# Redesigning a minibinder for Bacillota amidophosphoribosyltransferase

The target is amidophosphoribosyltransferase from Bacillota.

Target sequence: MKRVISWLLDLLYPPKCVICRRLLAAGETEICADCLEALPNFEGPAPQVDGCDVLCVTLFYEGAVRESFLRFKFSGRDFYADTYGKWMAGTICDKLGTGFDGICWVPVSKKRRRVRGYDQSELLARVIAKKLSLPLVPALQKHAERGPQSHIKDAAQRRSNASGAFSVLPGADVSGKTLLLIDDIVTTGATLSECCRVLKGAGAARVACAAFASPRNENER

Starting binder: MPEQMDRLFEAWMARHGRDASPADRRKLRQSFAIYFVSHVDESDNFLEGLDAMMDEVLERLRRR

Here is the predicted structure of the unmutated complex.
């Protein structure tokens, strides 16, 4: 069923490619044909994440994908989650299946959520849950940040700083469950490892992970 | 959902994708999974749209 409101919005705000932002041609939805063909689909072994039973990644975090994601994260393009979440849901269905008891996400701190108005991983998880018909299980909270972690580039320091940053939400229903944990960008895997450890410590039976993107580490030229 | 997706993908591959390389098969599978998940519950013409999308992807792969 077509929406009259959608037609009206297209007159005022013509649809643009989520990746390169050029106007979409007839027959294109969400992404132009050139960007779709050029998407750096993730291939090869995912980063190893202690405590994680399996990790799938949708894209390499590079080039136009990185620029698009920065707009999603910092420039108010929260509706990109509809497109990114669909891509992730396809990867999850293909690589992991849908046999999960629930879906949760790596949270931002309460302070950052209030300032920004949304949580990227939560937005992705909500789209994935809808597409895969999985129940949402809000499970984790992030404690206040321990100083300016955004300036730490050493992988070893990032792993150390992630320790103790997360806990299970009071009343979270994780015991005995096979959970799907959503994150946006995976680099060293330290954040996912901490979240998996916390979930399993609270009784989760298995934790699979899915991330939108990961940097290309070996310069696969 | 994954079982239905697998059956439809393999049926499409048997009819149209017999000559696809392993690399092309992976790309076809990725495109198939995204379309399937996006549209299986939302379109009266799901199978026709799926076939049309997959034909287009296969044609683009053959031009490379």
């Amino acid at each position: 069923m077509k929406r009259v409101i959608s037609w009206l919005l297209d007159l005022l705000y013509p649809p643009k490619c989520v990746i390169c932002r050029r106007l979409l041609a007839a027959g294109e939805t969400e992404i132009c044909a050139d960007c779709l063909e050029a998407l750096p689909n993730f291939e090869g072994p995912a980063p190893q994440v202690d405590g994680c039973d399996v990790l799938c990644v949708t894209l390499f975090y590079e080039g136009a994908v990185r620029e698009s994601f920065l707009r999603f994260k910092f420039s108010g393009r929260d509706f990109y989650a509809d497109t990114y979440g669909k891509w992730m849901a396809g990867t999850i269905c293909d690589k992991l299946g849908t046999g999960f008891d629930g879906i949760c996400w790596v949270p931002v701190s309460k302070k950052r959520r209030r300032v920004r108005g949304y949580d990227q991983s939560e937005l992705l998880a909500r789209v994935i849950a809808k597409k895969l018909s999985l129940p949402l299980v809000p499970a984790l909270q992030k404690h206040a940040e321990r100083g300016p972690q955004s300036h730490i580039k050493d992988a070893a320091q990032r792993r150390s700083n992630a320790s103790g940053a997360f806990s299970v939400l009071p009343g979270a229903d994780v015991s005995g469950k096979t959970l799907l944990l959503i994150d946006d960008i995976v680099t060293t895997g330290a954040t996912l490892s901490e979240c998996c450890r916390v979930l399993k410590g609270a009784g989760a039976a298995r934790v699979a992970c899915a991330a939108f993107a990961s940097p290309r580490n070996e310069n696969e030229r | 959902m994954p079982e239905q997706m697998d059956r439809l993908f393999e049926a499409w591959m048997a009819r149209h994708g017999r000559d696809a390389s392993p690399a092309d098969r992976r790309k076809l599978r990725q495109s198939f999974a995204i379309y399937f998940v996006s549209h299986v519950d939302e379109s009266d013409n799901f199978l026709e749209g799926l076939d049309a999308m997959m034909d287009e992807v296969l044609e683009r792969l053959r031009r490379r």

All structures and effects described here are computed predictions, and none has been checked by experiment.

## R29H

What does R29H do in the binder's second helix? Predicted affinity is lower. The arginine lies against the target's D94 and forms a salt bridge with it. Histidine is shorter and mostly uncharged, so it probably cannot keep that pairing, and the complex can no longer be placed reliably.

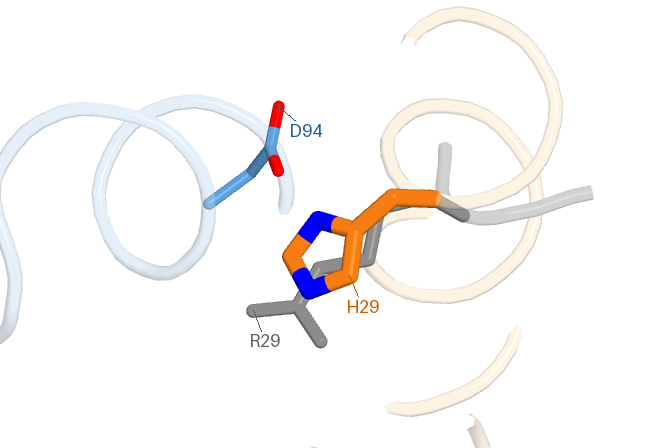
R29H beside the target's D94, with the old side chain in gray, the new one in orange and target residues in blue. Only one of the repeated predictions is pictured each time, with dashes for its possible hydrogen bonds; only those that persist from model to model count as bonds in the text.

## R29Y

How does R29Y compare with the starting arginine? The modelled interaction gets weaker, and the binding geometry becomes uncertain. Tyrosine can donate a hydrogen bond but offers the target's D94 no positive charge.

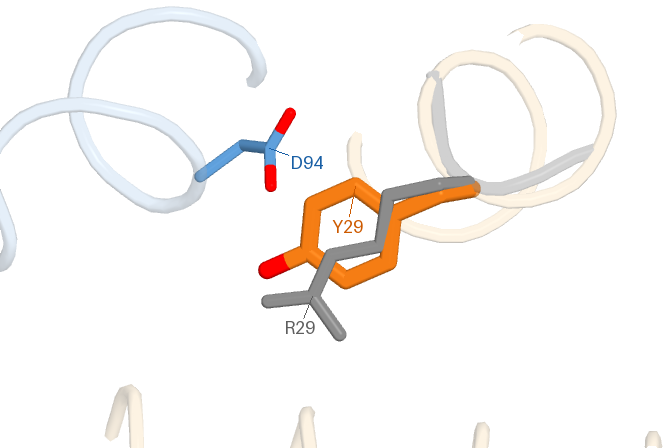
R29Y near the target's D94, overlaid on the earlier design's pose.

## M5I and R29M

What about M5I, in the first helix, together with R29M? This design is expected to be a weaker binder, with no dependable placement. Branched isoleucine may fit the target's C93 less well than flexible M5, while M29 gives up the salt bridge to D94. Either could be responsible, though every replacement of R29 so far removes its charge.

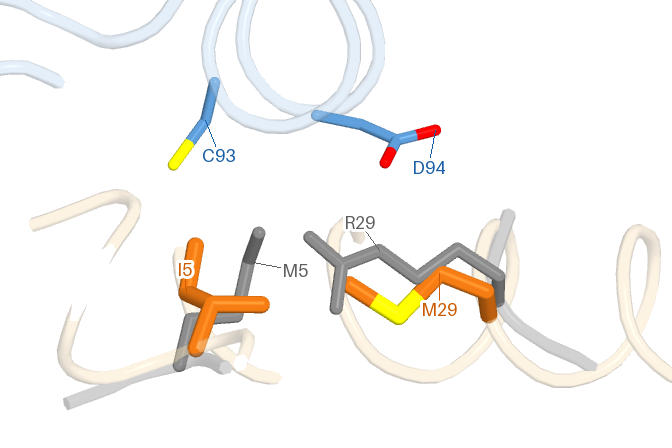
R29M and M5I with the target's C93 and D94, overlaid on the earlier pose.

## R26H and V37D

How do R26H and V37D fare in the second helix? The design is predicted to bind more weakly, and its position is unresolved. R26 only grazes the target's E43, whereas V37 nestles among its A89, G90, C93, K131 and L132. Burying a carboxylate in that largely nonpolar patch is the likelier problem.

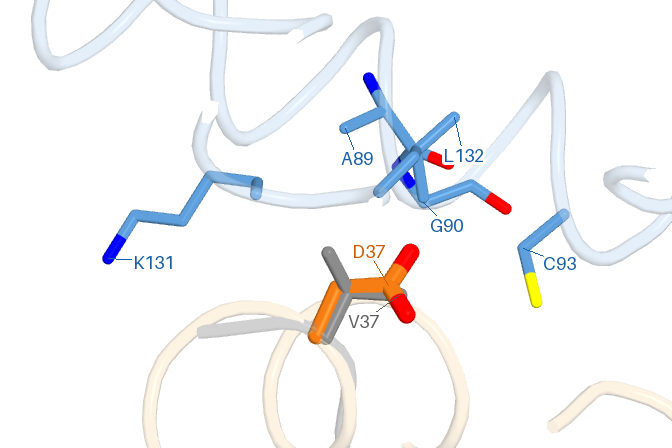
V37D among the target's A89, G90, C93, K131 and L132, overlaid on the earlier pose.

## V37I and R60K

What follows from the conservative pair V37I and R60K? Predicted affinity falls, and no trustworthy arrangement emerges. Isoleucine adds bulk where valine already meets the target's A89 and G90, which may crowd the site. R60, in the third helix, only brushes the target's A33, but its change could also contribute.

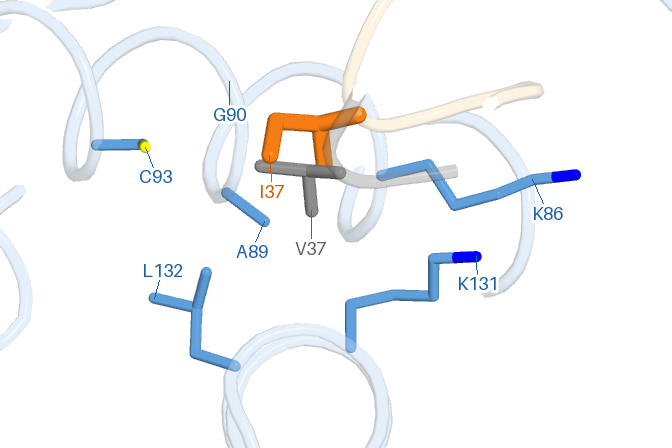
V37I with the target's K86, A89, G90, C93, K131 and L132.

## L47P and E56A

What happens with L47P, in a loop, and E56A, in the third helix? The modelled interaction gets much stronger, and this design becomes the running best. Neither position had a steady target contact, and afterward A56 merely skims the target's A33.

The whole binder shifts, however. Its K27 gains a hydrogen bond to the target's L39 backbone, and its Y35 bonds to the T29 backbone and rests against I31. Binder contacts with the target's G90 and G97 are lost. Proline may stiffen the loop, and alanine removes a negative charge near an acidic target helix, but their effects cannot be separated.

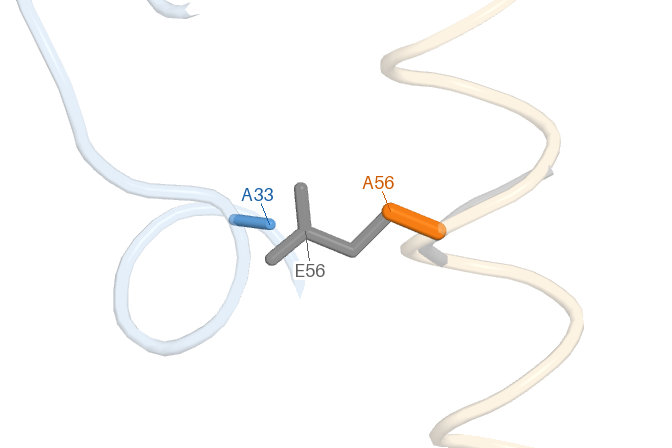
E56A near the target's A33, with the old binder overlaid on the new pose.

## G49D

How does G49D, in the third helix, affect the new running best? It is predicted to bind more weakly. Glycine's faint contact with the target's G27 disappears. The binder's S38 gains contacts with the target's K86 and K131, but Y35 loses its hold on T29 and I31, which may be the greater cost in this setting.

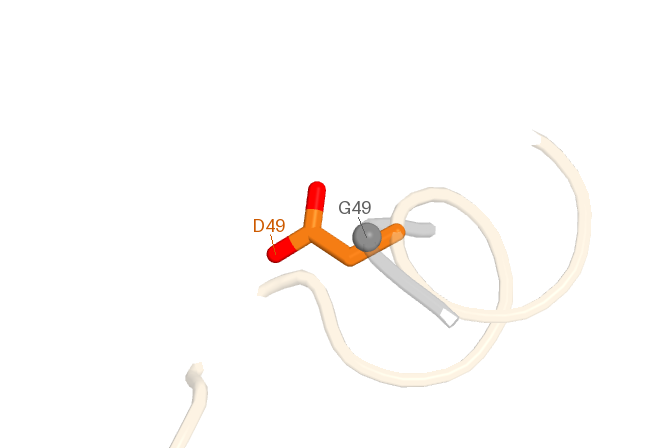
G49D, with no target residue close enough to be drawn.

## A33E, S38L, L61M and R64F

What comes of combining A33E, S38L, L61M and R64F? Predicted affinity is far lower, with no reliable docking. The binder's A33 sits against the target's D94, where glutamate would bring like charges together. Leucine cannot reproduce S38's hydrogen bond to the target's E30. Near the binder's tail, L61 touches the target's E37 and R64 has no steady partner, making those changes less obvious suspects.

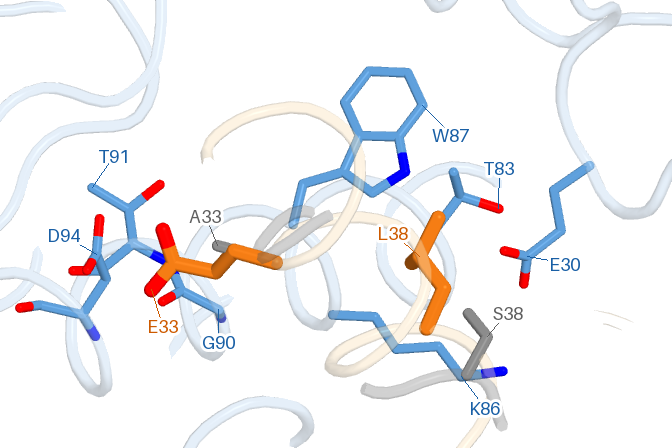
A33E and S38L with target residues including E30, W87 and D94, overlaid on the earlier pose.

## K27R, A33M, I34M and V37I

How does the second helix take K27R, A33M, I34M and V37I? The design is expected to be a much weaker binder. R27 forms a salt bridge with the target's E37 but loses lysine's hydrogen bond to the L39 backbone. M33 spreads onto the target's G90 and T91, M34 trades T58 for L39 and L59 while keeping W87, and I37 adds G90 and a backbone hydrogen bond to K131.

Meanwhile, the binder's M5 and R29 stop resting against the target's D94. The larger side chains may together disturb the helix's seating.

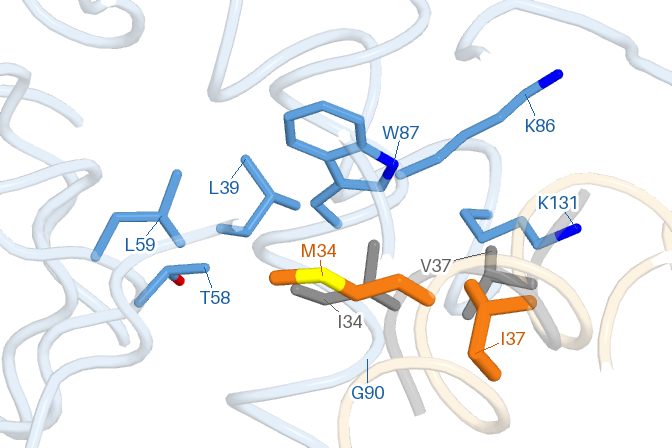
I34M and V37I with target residues including L39, L59, W87 and K131.

## F9W, Q30E, G49D and D51E

What about F9W, Q30E, G49D and D51E, spread over all three helices? Predicted affinity is higher, and all four carry forward into the running best. The binder's E30 keeps glutamine's contact with the target's N41 and adds a salt bridge to K95. D49 now rests against the target's G27, while positions 9 and 51 still lack steady contacts.

The binder's K27 and Y35 gain hydrogen bonds to the target's backbone, although S38 loses its bond to the target's E30. The new salt bridge may help, but no design isolates it. G49D alone lowered predicted affinity, so it either depends on its companions or is outweighed by them.

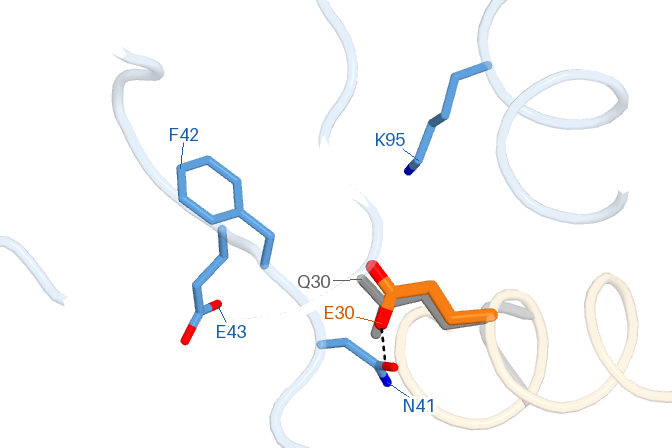
Q30E with the target's N41, F42, E43 and K95.

## N45D

What does N45D do in a binder loop? The design is predicted to bind more tightly and becomes the running best. Neither residue touches the target steadily. Elsewhere, the binder's M5, I34 and Y35 gain contacts with the target's G90, L36 and T29, respectively, while a few others fade, including Y35's bond to the G27 backbone. The effect appears indirect, and the contacts do not explain it.

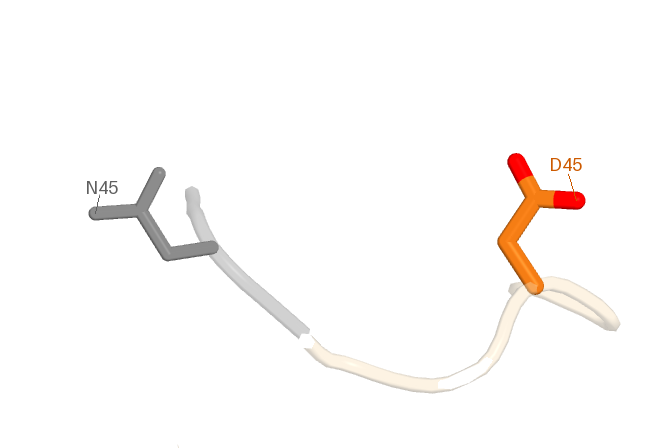
N45D, with the old binder overlaid on the new pose and no target residue close enough to be drawn.

## I34W

How does I34W play out in the second helix? The modelled interaction gets much weaker. Isoleucine fits against the target's L36 and W87. Tryptophan keeps both, extends to L39, N41, T58, L59 and G90, and hydrogen bonds to T91 and the W87 backbone.

Yet the binder's M5 leaves the target's G90, S31 leaves L36, and Y35 loses its bond to the T29 backbone. The big ring plausibly gains its contacts by displacing its neighbors.

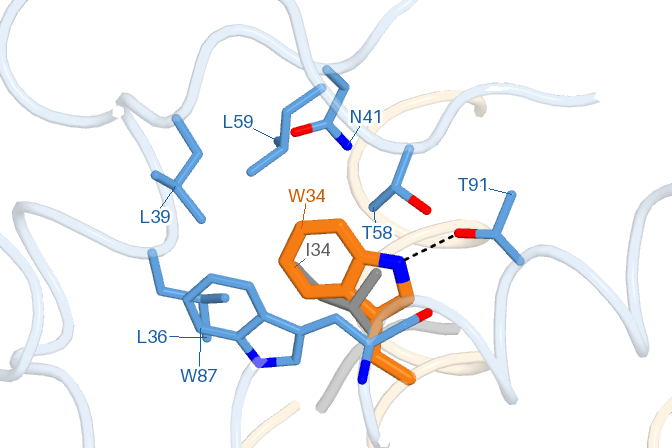
I34W among target residues including L36, L39, W87 and T91.

## K27R, R29F, I34L and R60A

Where do K27R, R29F, I34L and R60A lead? Predicted affinity drops sharply, and the binder has no convincing placement. K27 hydrogen bonds to the target's N41 and the backbone of L36, E37 and L39, an arrangement arginine's broader tip may not match. F29 and A60 cannot form the salt bridges to the target's D94 and D34, and L34 reshapes the contact with L36 and W87. Any of these could matter.

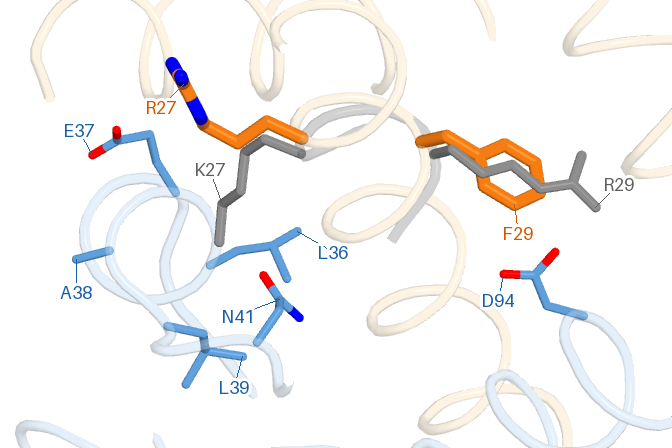
K27R and R29F with target residues including E37, L39, N41 and D94, overlaid on the earlier pose.

## I34T, D49T, V57K and R64Y

What is the effect of I34T, D49T, V57K and R64Y? The design is predicted to bind far more weakly, in an uncertain orientation. Threonine offers less nonpolar surface to the target's L36 and W87, and lysine puts a long, charged side chain where V57 meets L36 and E37. Both are plausible costs. D49's contact with the target's G27 and R64's glancing one with E37 may also be affected.

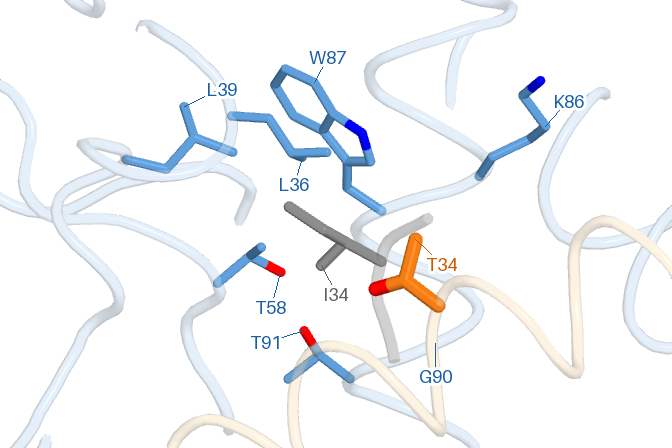
I34T with target residues including L36, L39, T58 and W87.

## K27V, Y35I, S38M and R60Q

How do K27V, Y35I, S38M and R60Q work together? The modelled interaction is much weaker, and the complex is poorly defined. The first three remove side-chain groups able to hydrogen bond with the target, around L39, T29 and E30, respectively. Q60 also lacks the charge to pair with the target's D34. Losing so many polar anchors probably explains the result.

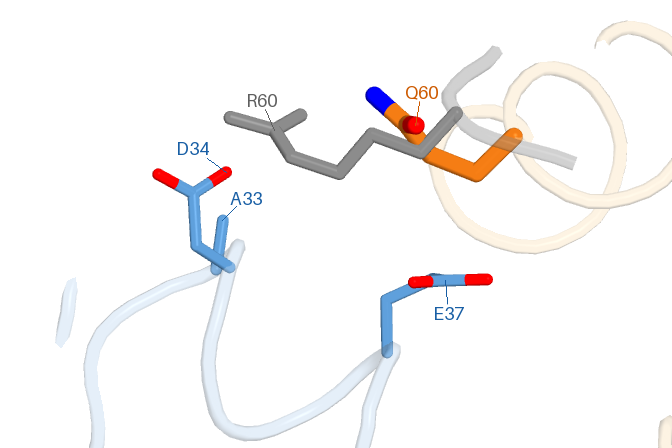
R60Q with the target's A33, D34 and E37.

## P2M

What does P2M do at the start of the first helix? Predicted affinity is about the same, so the running best keeps proline. Both residues touch the target's C93, with methionine exchanging T98 for G97, and the binder's M1 picks up K131. This edge of the interface seems to tolerate either shape.

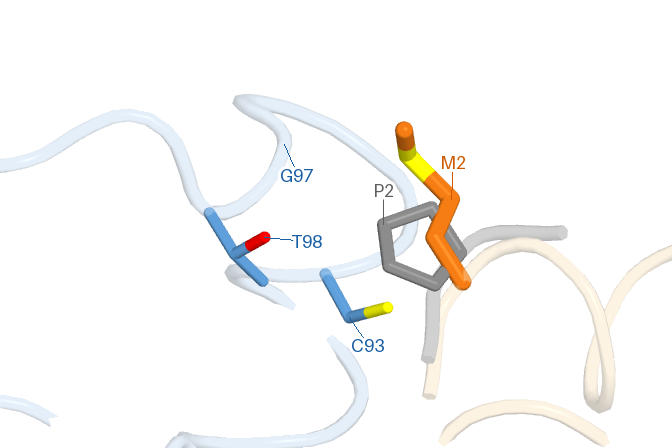
P2M with the target's C93, G97 and T98.

## V37T and R64Y

What about V37T paired with R64Y? This design is expected to be a far weaker binder, and its placement is doubtful. Threonine resembles valine in shape but brings a hydroxyl to the contact with the target's K86, A89 and K131. That may be costly, although replacing R64, which just reaches the target's E37, also removes a positive charge near an acidic surface.

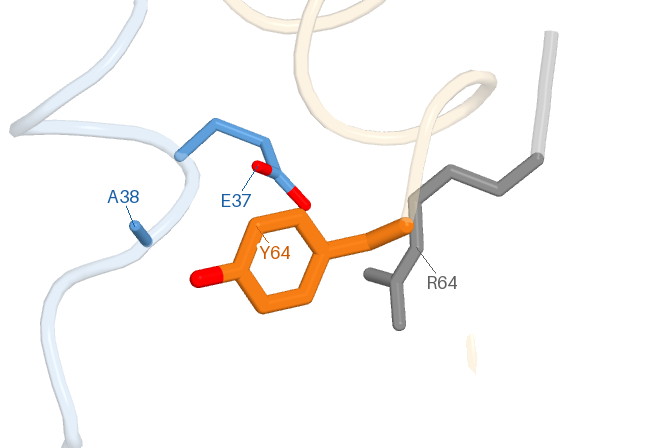
R64Y near the target's E37 and A38, overlaid on the earlier pose.

## K27L, A33E, I34F and R60K

How do K27L, A33E, I34F and R60K fare? Predicted affinity is much lower, with no credible docked structure. Leucine cannot supply K27's side-chain hydrogen bonds, E33 would face the target's acidic D94, and F34 may crowd L36 and W87. K60 keeps its charge but may not reproduce arginine's fit along the target's A33, D34 and E37. Their shares of the loss remain unknown.

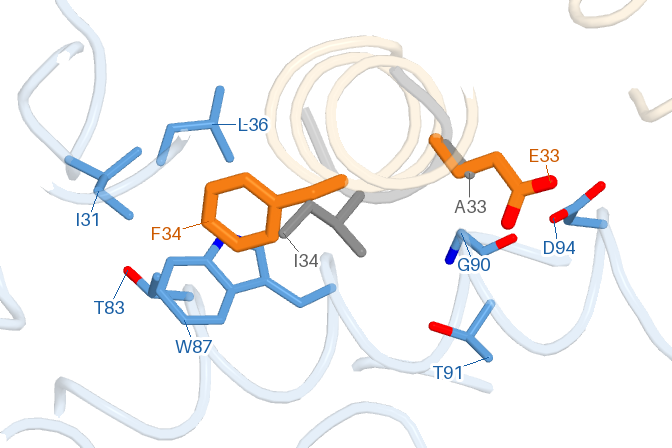
I34F and A33E with target residues including L36, W87 and D94, overlaid on the earlier pose.

## What this target wants from a binder

The best design overall carries F9W, Q30E, N45D, L47P, G49D, D51E and E56A. It has a confidently modelled interface and is predicted to bind much more tightly than the starting binder.

Final binder: MPEQMDRLWEAWMARHGRDASPADRRKLRESFAIYFVSHVDESDDFPEDLEAMMDAVLERLRRR

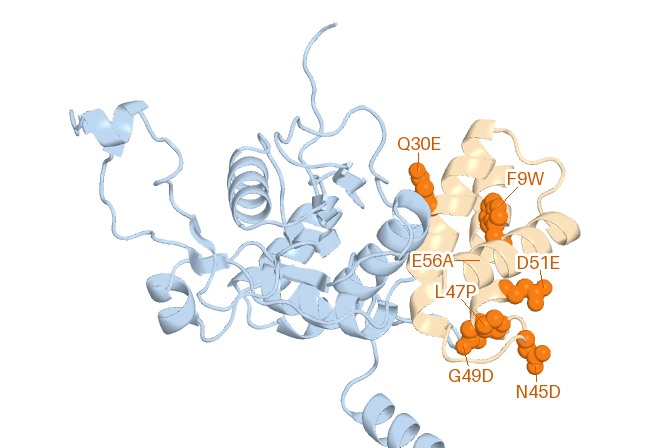
The final complex, with the target in pale blue, the binder in pale orange and side chains that differ from the start as orange spheres.

The predictions favor keeping the core of the binder's second helix. Position 29 suits arginine, paired with the target's D94, and position 34 suits a medium-sized hydrophobe, isoleucine, against L36 and W87. Designs also fare best with small A33 beside the target's D94, compact V37 against A89, and K27, Y35 and S38 as hydrogen-bond donors, though these were only changed in combination.

On either side, the binder's M1, P2 and M5 cover the target's C93, while M53, V57, R60 and L61 line the helix bearing L36 and E37, with R60 pairing with D34.

The predictions disfavor removing the positive charges at binder positions 27, 29 and 60, placing an acid beside the target's D94, or putting bulkier or polar side chains at binder positions 34 and 37. Extra contacts alone are a poor guide: the predicted gains come from changes mostly outside the core that leave its side chains intact.